# A minibinder for a gamma-glutamylcyclotransferase family protein

The target was a gamma-glutamylcyclotransferase family protein from Planctomycetaceae, possibly a single domain of a larger protein.

Target sequence: MNVQPTSVFVYGTLMRGDCRHRVLAGQAFLGEARTVSRYRMFDIGSYPGLVESDDGLRIEGEVYRVDKDCLRMLDQVEGVDHGLYARRRIHLEAPFATQPVEGYLYLRSTQGLKDCGKRWHGASRSETWAGGPPPAPPATM

The starting design was a minibinder of 76 residues: KISLVKLKIKGEKAKELEEKFKDKMAINIIPLEDGEGEFQLILDKPEKKDLLKEIMKYLEDEESKKKLEKFFEENQ

The site on the target combined helical residues (Arg22, Val23, Asp69, Met73, Gln76, Val77 and Glu78) with loop residues (Cys19, Arg20, Tyr47, Gly79, His82, Leu84 and Arg108). The binder faced it mainly with three strands and their neighbouring loops. All structures and binding outcomes here were computed, and none was measured. Each round edited the best design so far and was compared with it.

## 1. Positions 11 and 50

The edits G11E and D50K were predicted to improve binding, and both were carried forward. These positions, in the binder's first and second helices, had no lasting contact with the target before or after, so contacts did not explain the gain. Glutamate generally suits a helix better than glycine, which may have helped.

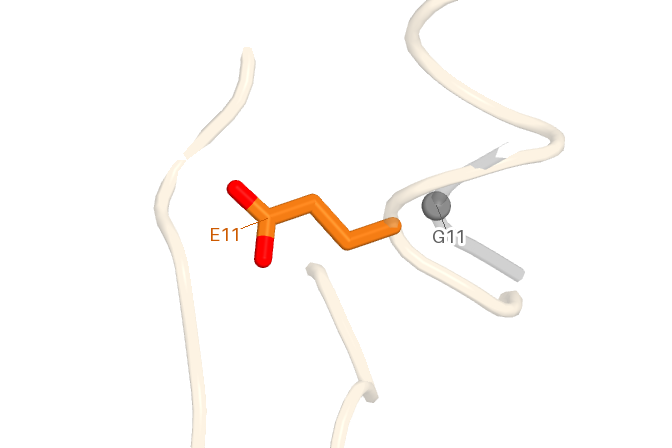
The G11E edit, with no target residue near enough to draw; close-ups show old side chains in gray, new ones in orange and target residues in blue. Only one of the repeated predictions is pictured each time, with dashes for its possible hydrogen bonds; the text goes by what most predictions agree on, which may be fewer bonds.

## 2. Positions 2, 4, 42 and 65

Together, I2L, L4M, I42L and K65I improved predicted binding, and all were kept. The binder shifted on the target. Its loop residue 2 moved from the target's Met73 to Val23, while Met4, in the first strand, lay against Met73 and Gln76 as leucine had. In the third strand, Ile42 had rested on Val23, whereas Leu42 only grazed Val23, Met73 and Val77. Helical position 65 stayed clear. The reshaped side chains may have fitted this nonpolar patch better, though no single edit could be credited.

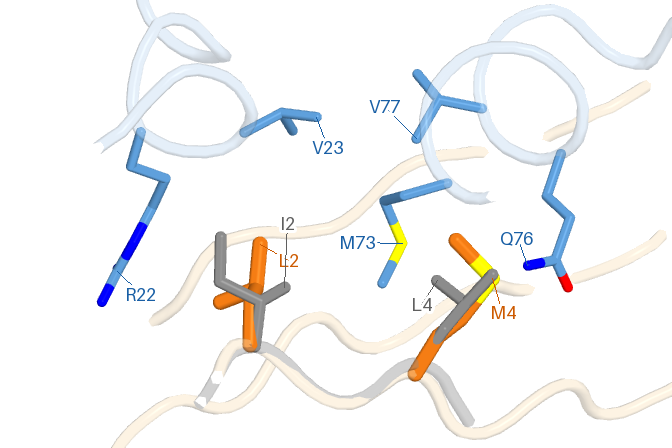
L4M and I2L beside the target's Arg22, Val23, Met73, Gln76 and Val77.

## 3. Position 37

G37A left predicted binding essentially unchanged and was not adopted. Neither glycine nor alanine at this third-strand position engaged the target. The binder's placement shifted, but the added methyl group brought no evident benefit.

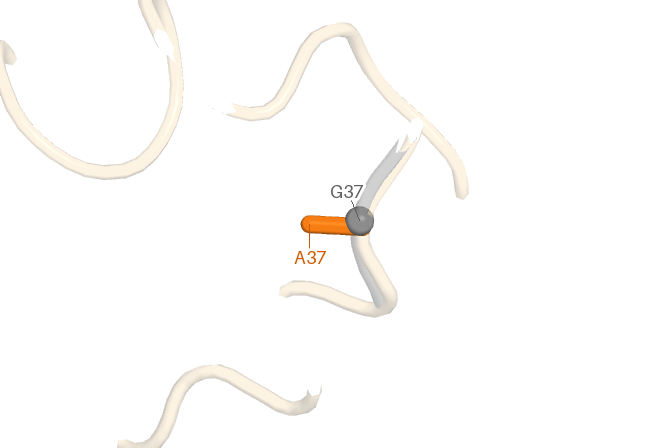
G37A, with the old binder laid onto the new pose and no target residue near enough to draw.

## 4. Positions 2 and 42

L2I and L42I were predicted to impair binding severely. No reliable placement remained for the binder, whose Leu2 had met the target's Val23 and whose Leu42 had brushed Val23, Met73 and Val77. Isoleucine branches closer to the backbone than leucine and fills space differently. Yet the starting design had carried both isoleucines, so the trouble probably lay in combining them with later changes, perhaps Met4.

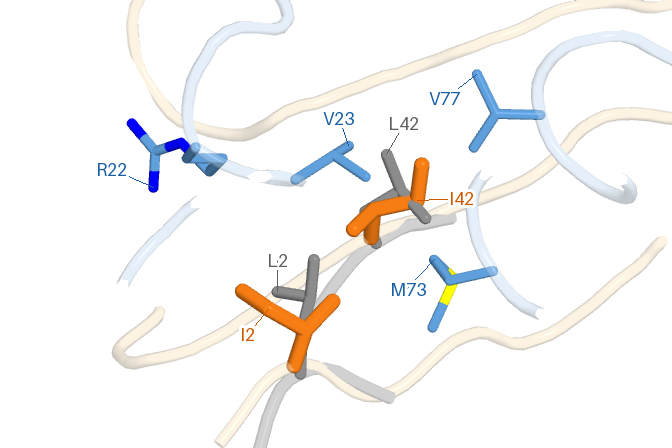
L2I and L42I near the target's Arg22, Val23, Met73 and Val77.

## 5. Positions 2, 4, 26 and 31

A large impairment of binding was predicted for L2F, M4I, A26S and P31Q. The binder's Leu2 and Met4 had covered the target's Val23, Met73 and Gln76, and its loop residue Ala26 had touched Arg22. Pro31, in the second strand, had rested on Leu84 and hydrogen-bonded through its backbone to Arg108. The variant could not be placed with confidence. Altered nonpolar shapes or the loss of proline's rigidity could have been responsible.

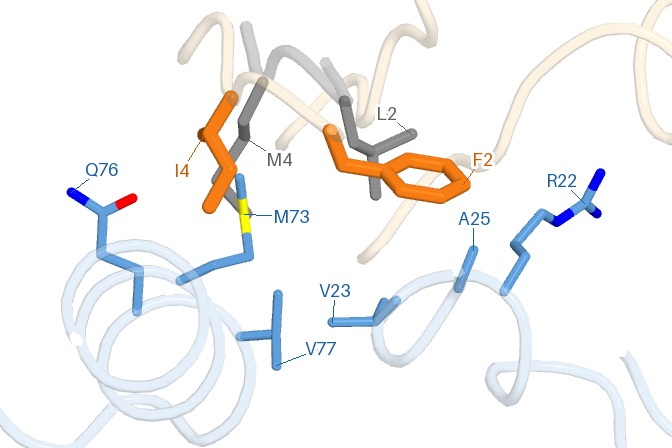
L2F and M4I near the target's Arg22, Val23, Met73 and Gln76.

## 6. Positions 2, 4, 28 and 32

The combination of L2V, M4V, N28T and L32F greatly impaired predicted binding and left the binder's placement uncertain. In its second strand, Asn28 had lain against the target's Arg20 and hydrogen-bonded to both that residue and the Val77 backbone, while Leu32 had met His82. Threonine may have been too short to bridge as asparagine did, and the valines offered less reach toward Val23 and Met73.

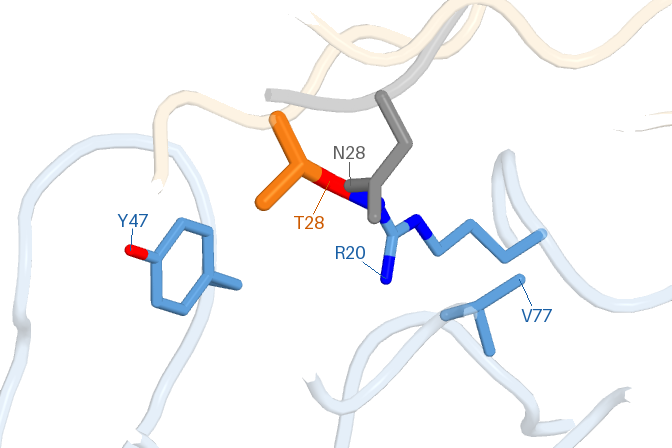
N28T with the target's Arg20, Tyr47 and Val77.

## 7. Positions 32 and 45

With L32I and K45P, binding was predicted to be much impaired. The binder's Ile32 still lay against the target's His82, and loop position 45 made no contact in either form. Elsewhere, binder Asn28 stopped resting on Arg20, Leu2 gained contact with Arg22, and Lys48 no longer sat near that similarly charged arginine. Proline may have reshaped the loop, but these changes did not clearly explain so large a loss.

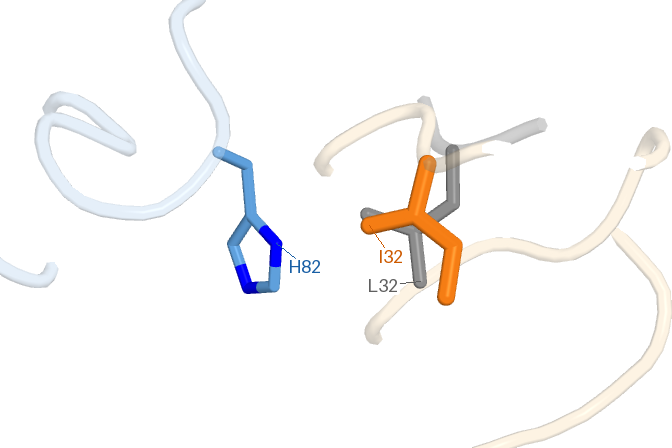
L32I beside the target's His82.

## 8. Positions 28, 30, 38 and 40

N28E, I30Y, E38Q and Q40F were together predicted to impair binding sharply. No dependable arrangement of the complex emerged. Besides the bridging Asn28, the binder gave up Ile30, which had nestled against the target's Gly79, His82 and Leu84. Its third strand lost Glu38 and Gln40, which had hydrogen-bonded to His82 and the Gln76 backbone, respectively. Phenylalanine's ring could not replace the latter bond, and tyrosine may have been too bulky.

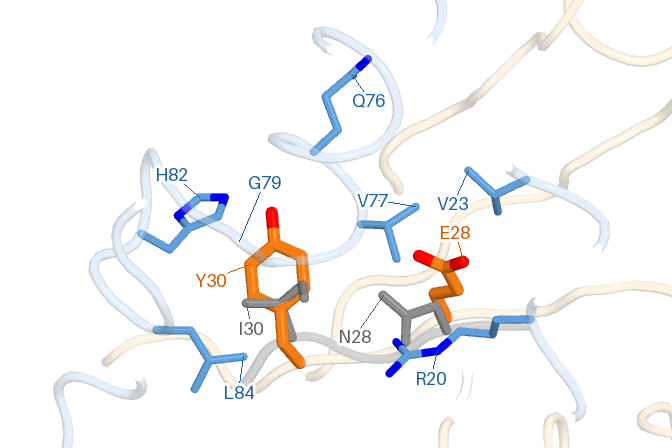
I30Y and N28E laid onto the earlier design's pose, near the target's Arg20, Val77, Gly79, His82 and Leu84.

## 9. Position 30

The single edit I30T was predicted to impair binding greatly, leaving no trustworthy placement. Threonine keeps isoleucine's branching but is smaller and carries a hydroxyl group. The surface formed by the target's Gly79, His82 and Leu84 therefore seemed to need the nonpolar bulk of the binder's Ile30.

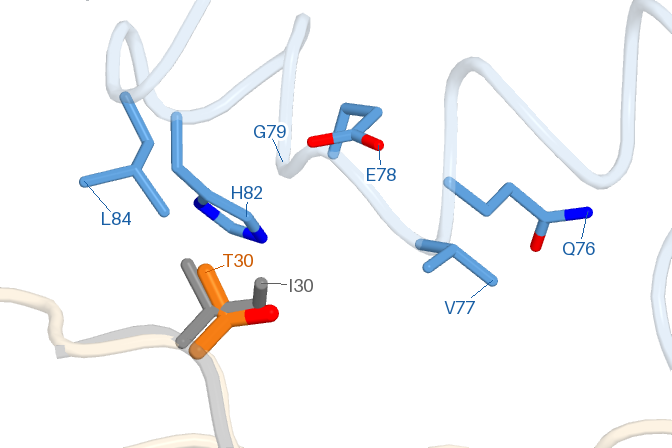
I30T laid onto the earlier design's pose, near the target's Gly79, His82 and Leu84.

## 10. Positions 3 and 32

Predicted binding was heavily impaired by S3R and L32K, and the binder's position became unresolved. Its first-strand Ser3 had only skimmed the target's Met73, while Leu32 had leaned on His82. Both edits put long, positively charged side chains beside uncharged partners, a plausible mismatch, although their effects could not be separated.

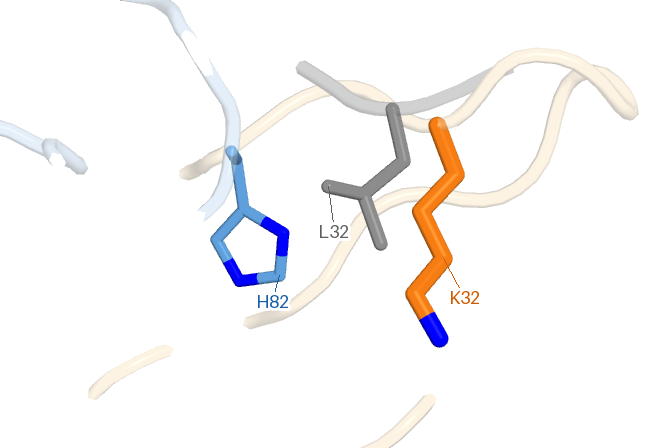
L32K laid onto the earlier design's pose, beside the target's His82.

## 11. Positions 6 and 44

K6V and D44R were predicted to cause a major impairment of binding. The binder's first-strand Lys6 had lain along the target's Gln76 and hydrogen-bonded to it, and its loop residue Asp44 had formed a salt bridge with Arg22. The variant had no convincing placement. Valine's side chain cannot hydrogen-bond, and a positive charge at position 44 would probably have repelled Arg22.

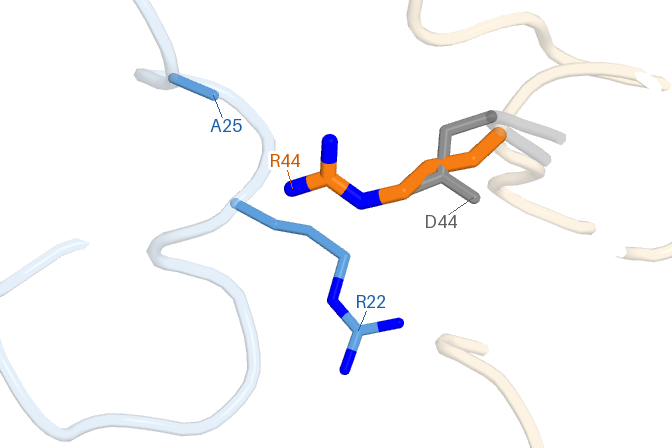
D44R near the target's Arg22 and Ala25.

## 12. Position 26

A26L was predicted to improve binding and joined the best design so far. Alanine in this binder loop had touched only the target's Arg22, whereas leucine reached Arg20 as well. An arginine has a stretch of hydrocarbon beneath its charged tip, and the larger side chain probably gained by covering more of that surface.

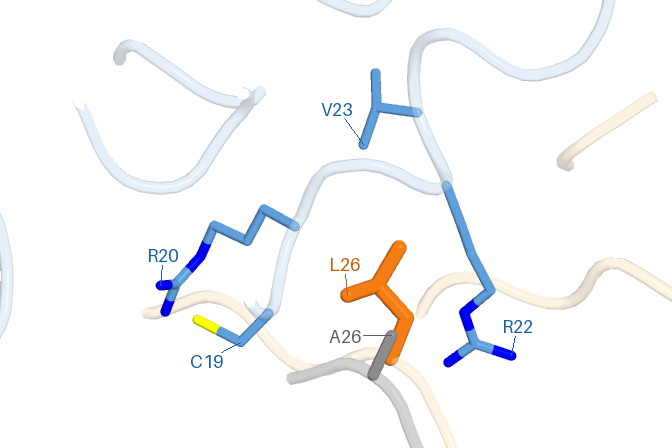
A26L among the target's Cys19, Arg20, Arg22 and Val23.

## 13. Positions 1, 26, 32 and 48

K1A, L26M, L32N and K48A strongly impaired predicted binding. The binder shifted, and its Glu38 came to rest against the target's His82. Met26 preserved leucine's contacts with Arg20 and Arg22, but Ala1 lost lysine's faint touch on Asp69, and Asn32 merely brushed His82 and Arg108. Removing Lys48 from the second helix took a like charge away from Arg22, yet any benefit was outweighed, perhaps by the poorer nonpolar contact at position 32.

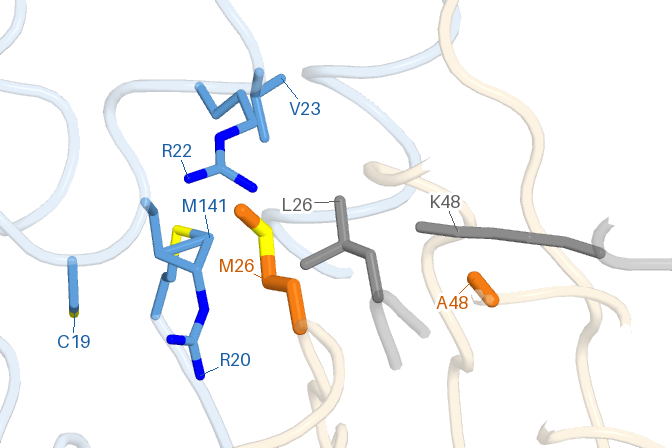
L26M and K48A near the target's Arg20, Arg22, Val23 and Met141.

## 14. Positions 27, 31, 32 and 38

For I27F, P31S, L32E and E38F, binding was predicted to be badly impaired, and the complex could not be modelled reliably. The binder's second-strand Ile27 had been only marginally in touch with the target's Arg20. The other edits seemed likelier causes, since they replaced Pro31 and Leu32 with polar residues beside Leu84 and His82, and removed the group with which Glu38 had hydrogen-bonded to His82.

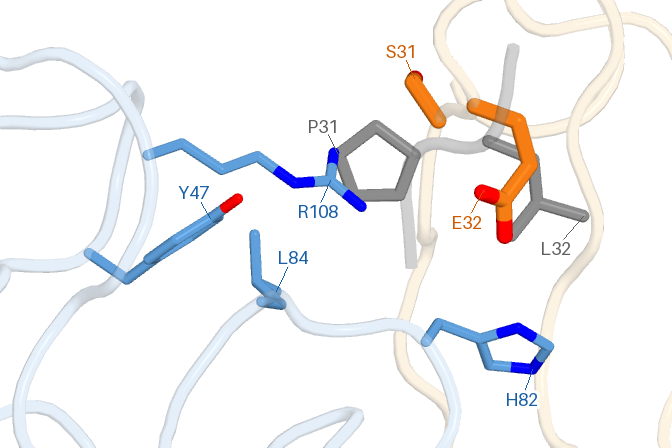
P31S and L32E laid onto the earlier design's pose, near the target's Tyr47, His82, Leu84 and Arg108.

## 15. Position 44

D44P alone was predicted to impair binding. The binder's salt bridge to the target's Arg22 gave way to a glancing contact, and a salt bridge between its first-helix Glu18 and Arg20 also disappeared. Binder Leu2 gained contact with Arg22 and Lys48 no longer lay close to it, but these changes did not compensate. The lost negative charge was a likely cause, possibly compounded by proline's constraint on the loop.

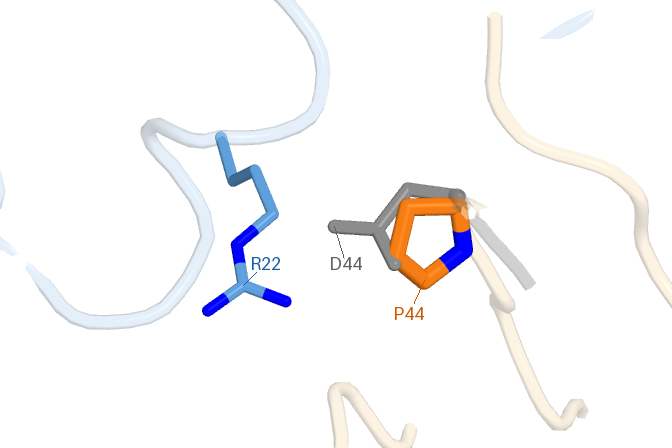
D44P beside the target's Arg22.

## 16. Positions 35 and 44

Pairing G35E with D44P was predicted to impair binding severely. Pro44 again forfeited the salt bridge to the target's Arg22, with the same changes at binder Leu2 and Lys48. Asn28 stopped resting on Arg20, while Glu38 settled against His82. Loop position 35 touched the target in neither form, but the loss exceeded that of D44P alone, suggesting that glycine's flexibility mattered there.

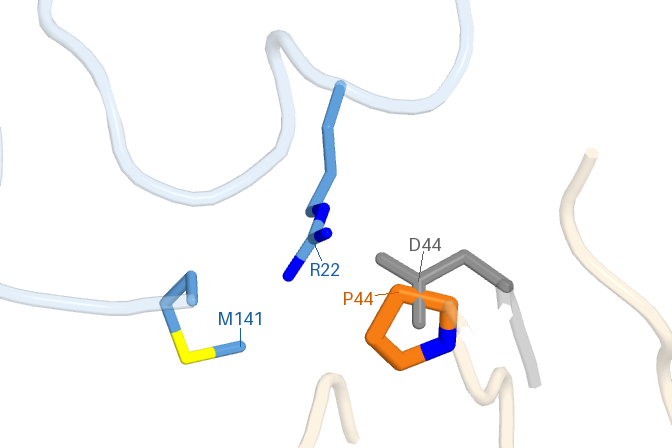
D44P near the target's Arg22 and Met141.

## 17. Positions 6, 32, 40 and 44

K6S, L32N, Q40Y and D44E led to a large predicted impairment of binding. The binder shifted, with Ser6 and Tyr40 meeting the target's His82 in place of their predecessors' hydrogen bonds to Gln76, and Asn32 losing contact altogether. Glu44 kept the salt bridge to Arg22. Binder Met4 gained Val77 and Glu33 paired with Arg108, but Glu18 lost Arg20, Ile30 lost Gly79, and Pro31 lost Leu84. The new contacts apparently could not replace the old ones.

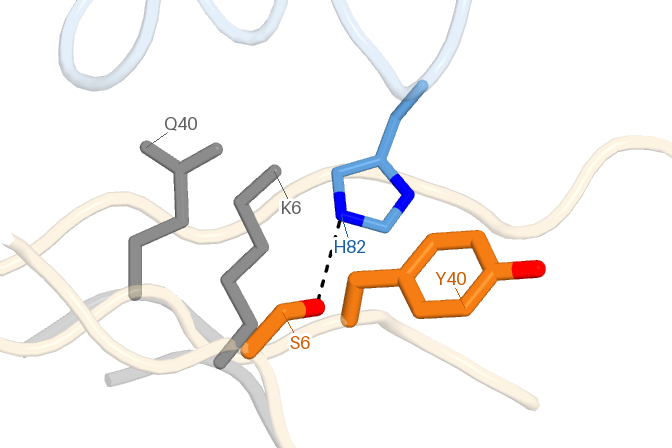
Q40Y and K6S beside the target's His82, with the old binder laid onto the new pose.

## What the target favored

The best design overall came from round 12 and carried I2L, L4M, G11E, A26L, I42L, D50K and K65I. It was predicted to bind far better than the starting design, with a confidently modelled interface.

Final sequence: KLSMVKLKIKEEKAKELEEKFKDKMLINIIPLEDGEGEFQLLLDKPEKKKLLKEIMKYLEDEESIKKLEKFFEENQ

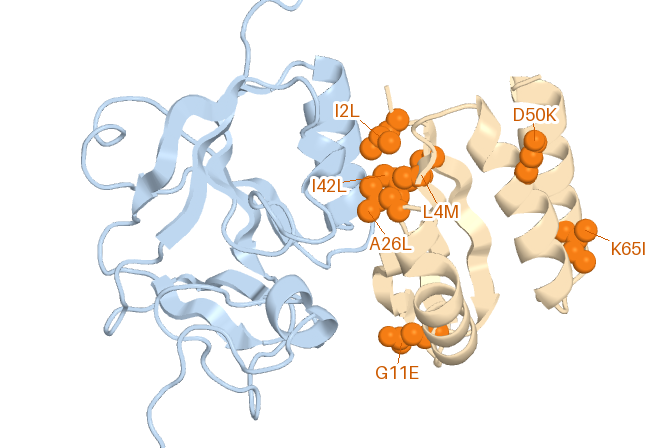
The final complex, with the target pale blue, the binder pale orange and side chains that differ from the start as orange spheres.

The predictions favored nonpolar side chains of particular shapes. Edits made singly supported the binder's Ile30 against the target's Gly79, His82 and Leu84, and its Leu26 across Arg20 and Arg22. Combined edits gave less direct support for binder Leu2, Met4 and Leu42 at the Val23 and Met73 patch, Pro31 at Leu84, and Leu32 at His82.

Around these, the predictions favored acidic partners for the target's arginines, with binder Asp44 facing Arg22 and Glu18 facing Arg20. They also favored keeping the hydrogen bonds from binder Asn28 to Arg20 and Val77, Lys6 and Gln40 to Gln76, and Glu38 to His82, although these residues were never changed alone.

The clearest changes to avoid were a smaller, polar residue at binder position 30 and proline in place of the acid at 44. The predictions also argued, less directly, against replacing Leu32, restoring both isoleucines at 2 and 42 alongside Met4, or altering the loop residues Gly35 and Lys45.